Engineer: A proline flanked by two arginines marks this site on a bacterial nucleotidyltransferase family protein. The target sequence is: MRATAALETANVAYAVVGGNAVAAWVGRVDEAAVRFTQDVDLLIARSDLEVSKAALEAAGFVYRPVASIDLFLDGPDARPRDAVHIVFAGEKVRADYPLPAPEVNESEPAGAFRVLHLDALVRMKLTSFRDKDRTHLRDLIDVGLVDETWRLRLPDDLGERLQSLLDNPDG

The starting minibinder, 71 residues long, is: SETLKEKLKREVKEDVEFVSLDVTDKEARELLKVRENFNKKVTKASTYDDILAVLKEAKSKIRKYLLNIVQ

Predicted starting complex, target first:
């Protein structure tokens, strides 16, 4: 992935989050259950935004901030769905979210890139809890990575969200 | 030679157009309403603080649609 290689070359601490992180975790268990995604979500410290901009621009990305969201586009005609989306560690993506984004050190190597730890990834998905987040959580449940025992490690409101998926596995 | 209100109307227009590339037709119509409401409210705004509040409201709505695309 060109974006992660650029950050690696610039020695920027990062973690892959979002759909590609789910794909990495599911792929460790069952490659046939992997769901592919076009967008790239990267977790970085806000203090690294400027060095990350320089690295990504050197790799050919175009910086395009939209509505206070930091995006990097693969060319001037790229669409939002193809964007590299920056998530800032320790900040809430929306003010009404129950949890902030995790810290970058909640991550581990996953071959060519670093991936968010599974527990942090699950908390992020339960926090945002959109249709595609529920799909991703079901993928993790279906391969056995996430089960009802996870409620013991979650705040009550997120635990109830997880239970709703366990109770309704087909949607 | 652009006023602050004109600059902000252009910026909101550009953000709405960009996000609208990857939403449903219904969502694109909703985003157009966000832009139209912003234009009306910012035109009526008489203080800098009112302008900033109207802008923050519009950006929050646009951000909601964009986050559904890029997460």
């Amino acid at each position: 992935m060109r974006a992660t290689a650029a950050l690696e070359t610039a020695n920027v601490a990062y973690a892959v989050v979002g759909g590609n992180a789910v794909a990495a975790w599911v792929g460790r268990v069952d490659e046939a259950a992997v769901r592919f995604t076009q967008d790239v979500d990267l977790l970085i410290a806000r203090s690294d935004l400027e060095v990350s901009k320089a690295a990504l621009e050197a790799a050919g990305f175009v910086y395009r901030p939209v509505a206070s969201i930091d995006l990097f586009l693969d060319g001037p005609d790229a669409r939002p769905r193809d964007a590299v989306h920056i998530v800032f560690a320790g900040e809430k993506v929306r003010a009404d979210y129950p949890l902030p984004a995790p810290e970058v050190n909640e991550s581990e190597p996953a071959g060519a890139f670093r991936v968010l730890h599974l527990d942090a990834l699950v908390r992020m998905k339960l926090t945002s809890f959109r249709d595609k987040d529920r799909t991703h959580l079901r993928d993790l449940i279906d391969v056995g990575l996430v089960d009802e025992t996870w409620r013991l490690r979650l705040p009550d409101d997120l635990g109830e969200r997880l239970q709703s998926l366990l109770d309704n596995p087909d949607g | 030679s652009e006023t602050l209100k004109e600059k902000l109307k252009r910026e909101v227009k550009e953000d709405v157009e960009f996000v609208s590339l990857d939403v449903t037709d219904k969502e694109a119509r909703e985003l157009l309403k966000v832009r139209e409401n912003f234009n009306k409210k910012v035109t009526k705004a008489s203080t800098y603080d009112d302008i900033l509040a109207v802008l923050k409201e519009a950006k929050s709505k646009i951000r909601k649609y964009l986050l559904n695309i890029v997460q």

How do they meet?

Analyst: Every structure and binding effect here is inferred by computation, not observed. The binder's first helix lies against that motif, target R79, P80 and R81, and a neighbouring hydrophobic patch. Its third helix and tail reach across to target R94, R130 and K132.

Engineer: Would a variant with binder substitutions D22S and V70D bind more weakly than the start, or more strongly?

Analyst: More weakly, the predictions say. In the first helix, S22 gives up the aspartate's salt bridges to target R79 and R81. In the tail, D70 loses the valine's contacts with target L71, P80 and H85. Either loss could be responsible.

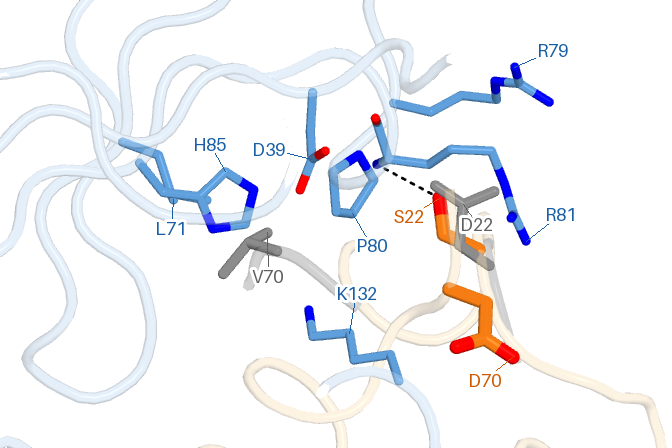
D22S and V70D, with old side chains gray, new ones orange, and target residues including R79, R81 and H85 blue. The close-ups each come from a single predicted structure, whose polar contacts are dashed; the description keeps to bonds found in a majority of the models.

Engineer: Suppose L67S were present. Would this be a poorer binder?

Analyst: No, it is predicted to be about as good. Serine drops this third-helix leucine's contacts with target I69, V93 and R94 but keeps the backbone hydrogen bond to R130, so the leucine seems dispensable. Ties, like losses, leave the parent sequence unchanged.

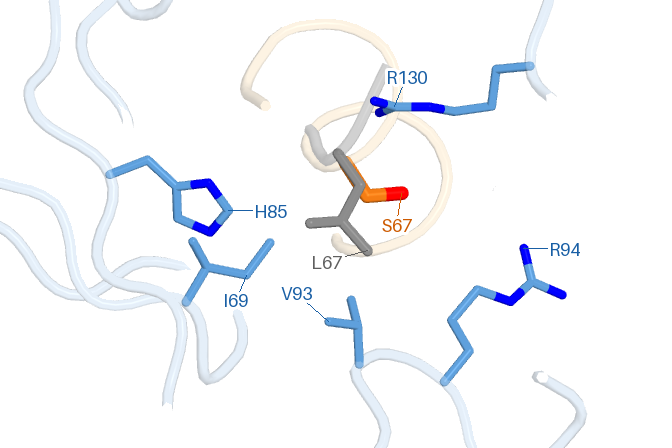
L67S beside target I69, V93, R94 and R130.

Engineer: Is binding lost with E14L and L66A?

Analyst: No, predicted binding is preserved. Binder position 14 goes from grazing target R64 to making a backbone hydrogen bond with it, while A66 gives up most of the leucine's contact with target V66, I69 and L71. New backbone bonds from the tail may compensate.

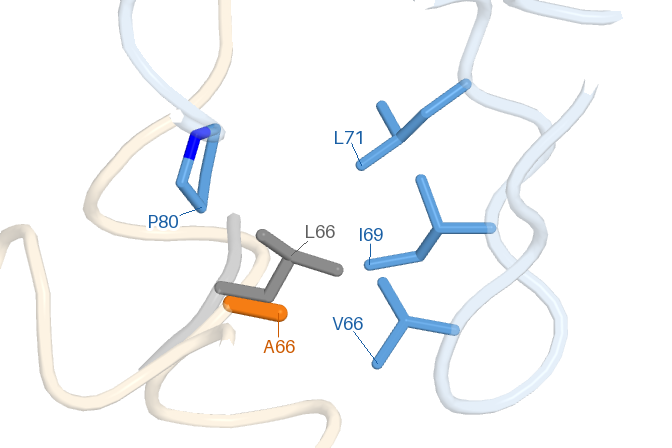
L66A beside target V66, I69 and L71.

Engineer: Would D22Y bind more weakly than the parent sequence, or more strongly?

Analyst: More weakly, by prediction. Tyrosine still lies against target R79 and P80, but the salt bridges and the hydrogen bond to the R81 backbone disappear. A neutral ring apparently cannot replace a carboxylate between these arginines.

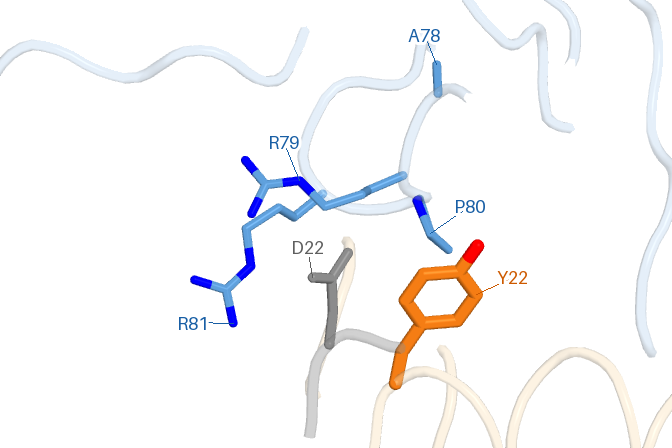
D22Y beside target R79, P80 and R81.

Engineer: Suppose the binder carried F18R. Would it be poorer?

Analyst: Yes, it is expected to be. This first-helix phenylalanine covers target V66, L71, L73 and P80. Arginine keeps P80 and finds backbone hydrogen bonds, but leaves the rest and brings positive charge near target R64, probably a poor trade.

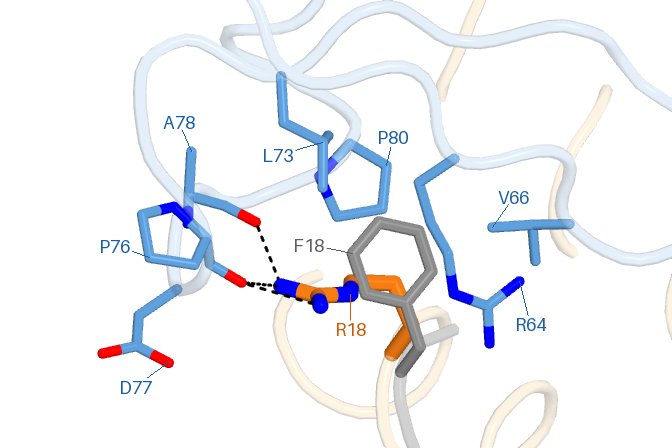
F18R among target R64, V66, L73 and P80.

Engineer: Is binding lost with V70M?

Analyst: No, it holds in the model. Methionine retains the valine's contacts with target L71 and H85, loses P80, and adds backbone hydrogen bonds to R130 and K132. A longer hydrophobic side chain seems acceptable here.

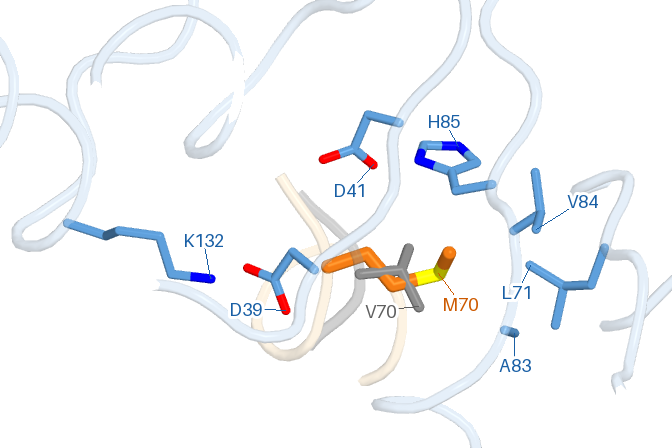
V70M beside target L71, H85 and K132.

Engineer: Would L21S with D22W weaken binding or strengthen it?

Analyst: Weaken it, the predictions suggest. Binder L21 touches target P80 and bonds to R79 through its backbone, whereas serine has no lasting contact. Tryptophan, like tyrosine, forfeits the salt bridges, so the cost of L21S alone is unclear.

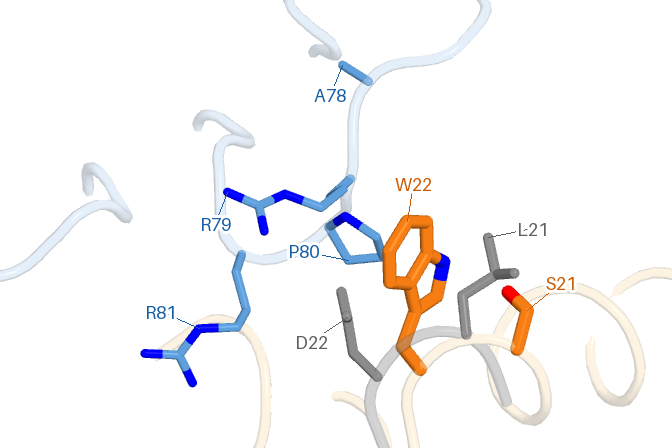
L21S and D22W beside target R79, P80 and R81.

Engineer: Suppose V19F and V70S were present. Would binding suffer?

Analyst: Yes, predicted binding is far poorer. Binder V19 only brushes target V66 and P80, while binder V70 rests against target L71, P80 and H85. The variant cannot be placed reliably on the target, so there are no new contacts to explain the drop.

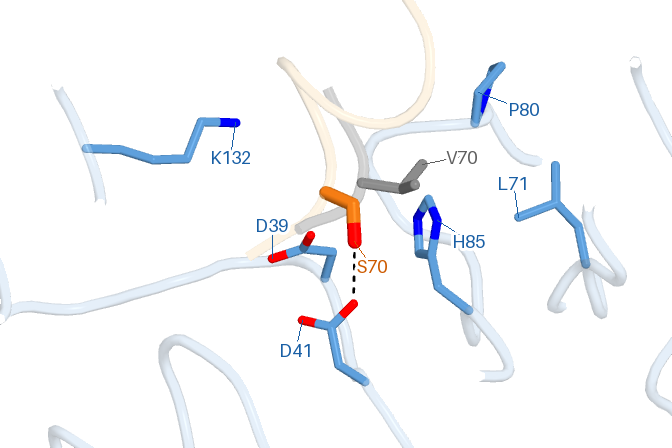
V70S with target L71, P80 and H85.

Engineer: Is binding lost with I69L in the binder?

Analyst: No, it is computed to be about the same. At the end of the third helix, leucine keeps contact with target P80 but loses R81 and the backbone bond to K132, apparently at little net cost.

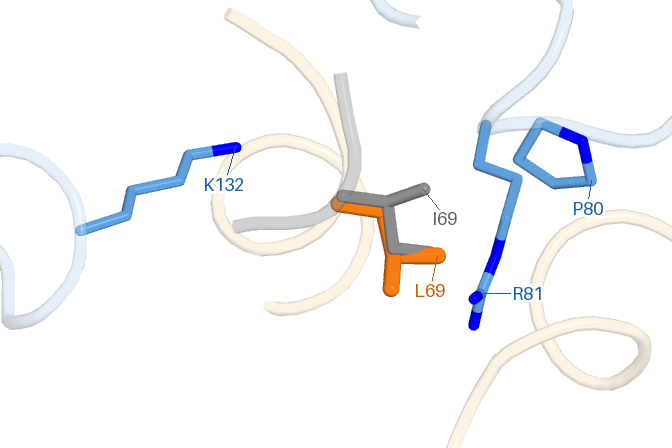
Binder I69L beside target P80, R81 and K132.

Engineer: Would the variant with L67H and Q71S be weaker or stronger?

Analyst: Probably neither; the predictions are roughly equal. Histidine exchanges contacts with target I69 and R94 for others, including a hydrogen bond to Y97. The terminal serine adds bonds to target D39, D41 and H85. These polar contacts may only repay the cost of displacing water.

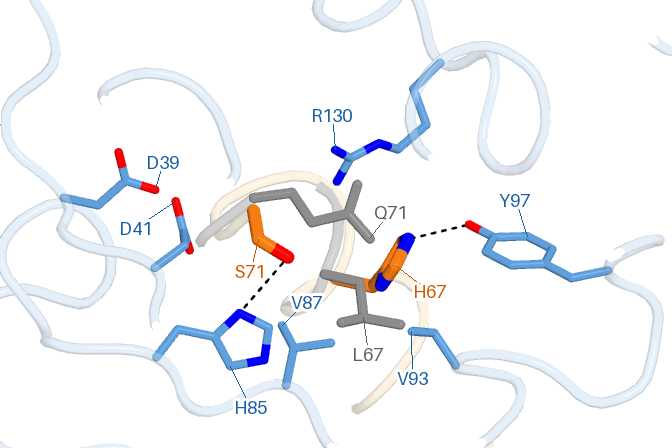
L67H and Q71S among target D39, D41, H85 and Y97.

Engineer: Suppose K59H were present. Would the binder be poorer?

Analyst: No, it is predicted to be better. Both residues lean on target A67 from the third helix, but histidine adds a hydrogen bond to target S68, which may secure this loop even as binder R63 loses some bonds. K59H joins the parent sequence.

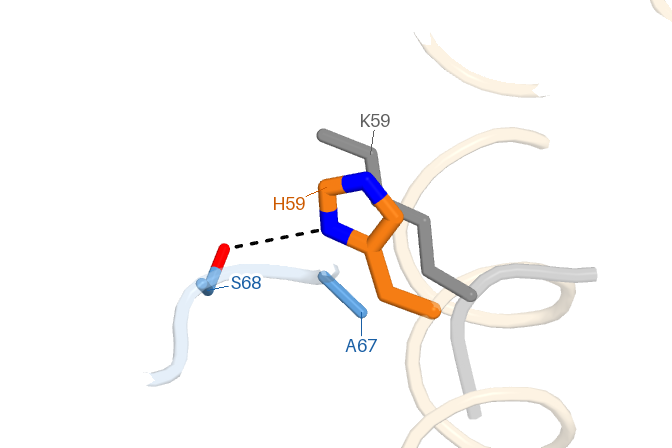
K59H beside target A67 and S68.

Engineer: Is binding lost with D15Y and L67E?

Analyst: Yes, modelled binding declines sharply. In the first helix, Y15 loses the aspartate's salt bridge to target R64 and its bond to the A67 backbone. Binder H59 also loses its bond to target S68. Binder E67 gains a salt bridge to target R94, which makes D15Y the likelier cause, though it is not isolated.

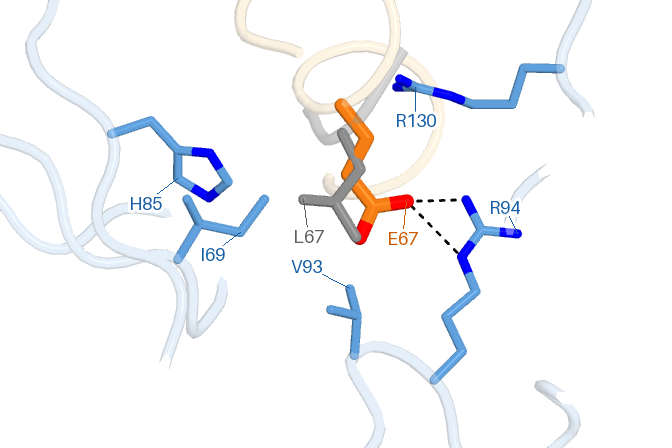
L67E beside target I69, R94 and R130.

Engineer: Would K56E with R63Q bind more weakly or more strongly?

Analyst: Far more strongly, by prediction, and both are carried forward. The contacts explain little. Binder position 56 has no lasting contact either way, Q63 keeps the arginine's contacts with target A67 and I69, and binder S60 gains a backbone bond to target R94. Making the third helix less positive may suit this arginine-rich site, but neither substitution can take sole credit.

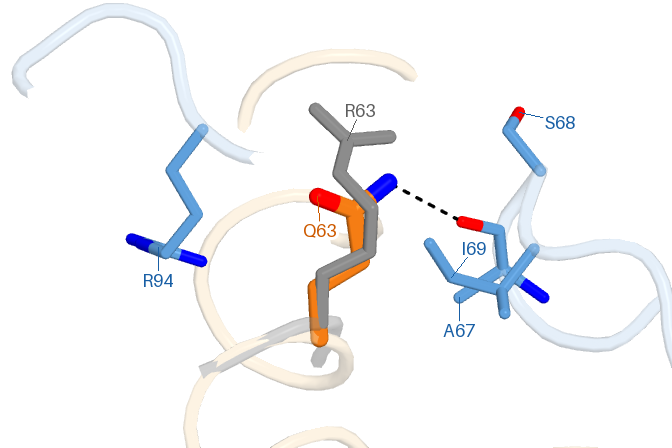
R63Q beside target A67, I69 and R94.

Engineer: Suppose H59F and Q71W were added. Would that make a poorer binder?

Analyst: Yes, a far poorer one in the model. Phenylalanine keeps target A67 but cannot make the histidine's bond to S68. Binder Q71 contacts target H85 and K132 in this parent sequence, and tryptophan spreads further, to D41, V93, Y97 and M124. The lost bond, the added bulk or both may be to blame.

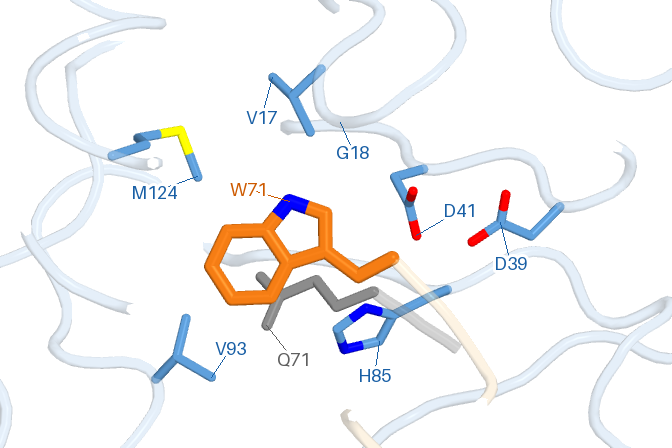
Q71W among target D41, H85, V93 and M124.

Engineer: Is binding lost with K64D?

Analyst: No, a gain is predicted. The third-helix lysine hardly reaches target R94, whereas aspartate forms salt bridges with R94 and R130. Replacing a like charge with an opposite one plausibly explains it, and K64D is kept.

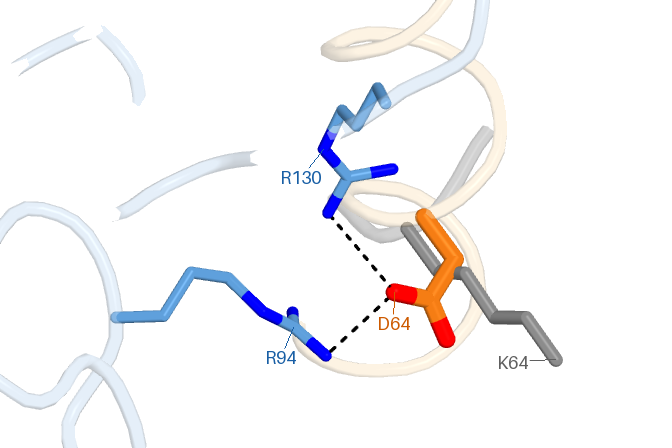
K64D beside target R94 and R130.

Engineer: Would D22V with L66M be weaker than that parent sequence, or stronger?

Analyst: Far weaker, the predictions indicate. Valine stays against target R79 and P80 but has no charge for the salt bridges. Methionine keeps target I69 and L71 while trading V66 for P80. The other variants at binder position 22 point to the missing aspartate, though L66M may contribute.

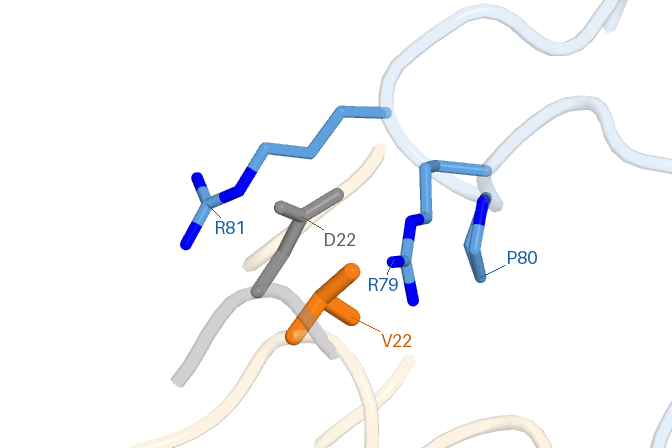
D22V beside target R79, P80 and R81.

Engineer: Which design comes out best overall?

Analyst: The one carrying K56E, K59H, R63Q and K64D, predicted to bind far better than the start. Its sequence is: SETLKEKLKREVKEDVEFVSLDVTDKEARELLKVRENFNKKVTKASTYDDILAVLEEAHSKIQDYLLNIVQ

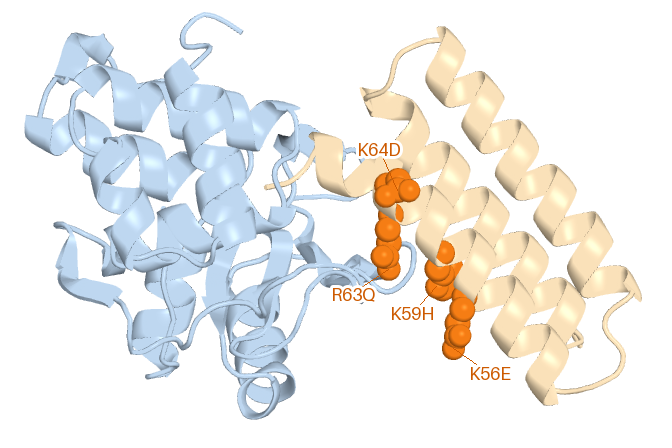
The final complex, with the target pale blue, the binder pale orange, and side chains that differ from the start as orange spheres.

Engineer: What does this target want from a binder?

Analyst: The predictions favor acidic side chains facing its arginines, around a hydrophobic centre. Binder D22 pairs with target R79 and R81, binder D64 with target R94 and R130, and, on less direct evidence, binder D15 with target R64. Binder F18 supplies a ring for the patch beside target P80. Along the third helix, they favor a hydrogen-bonding histidine at 59 and the less positive combination of E56 and Q63.

Binder position 70 does best with a hydrophobic residue such as valine or methionine, although its polar replacements appear only alongside other substitutions. Positions 66, 67 and 69 tolerate some change. The predictions argue against replacing D22 with a neutral residue, putting positive charge at 18 or 64, or assuming that more contacts mean tighter binding.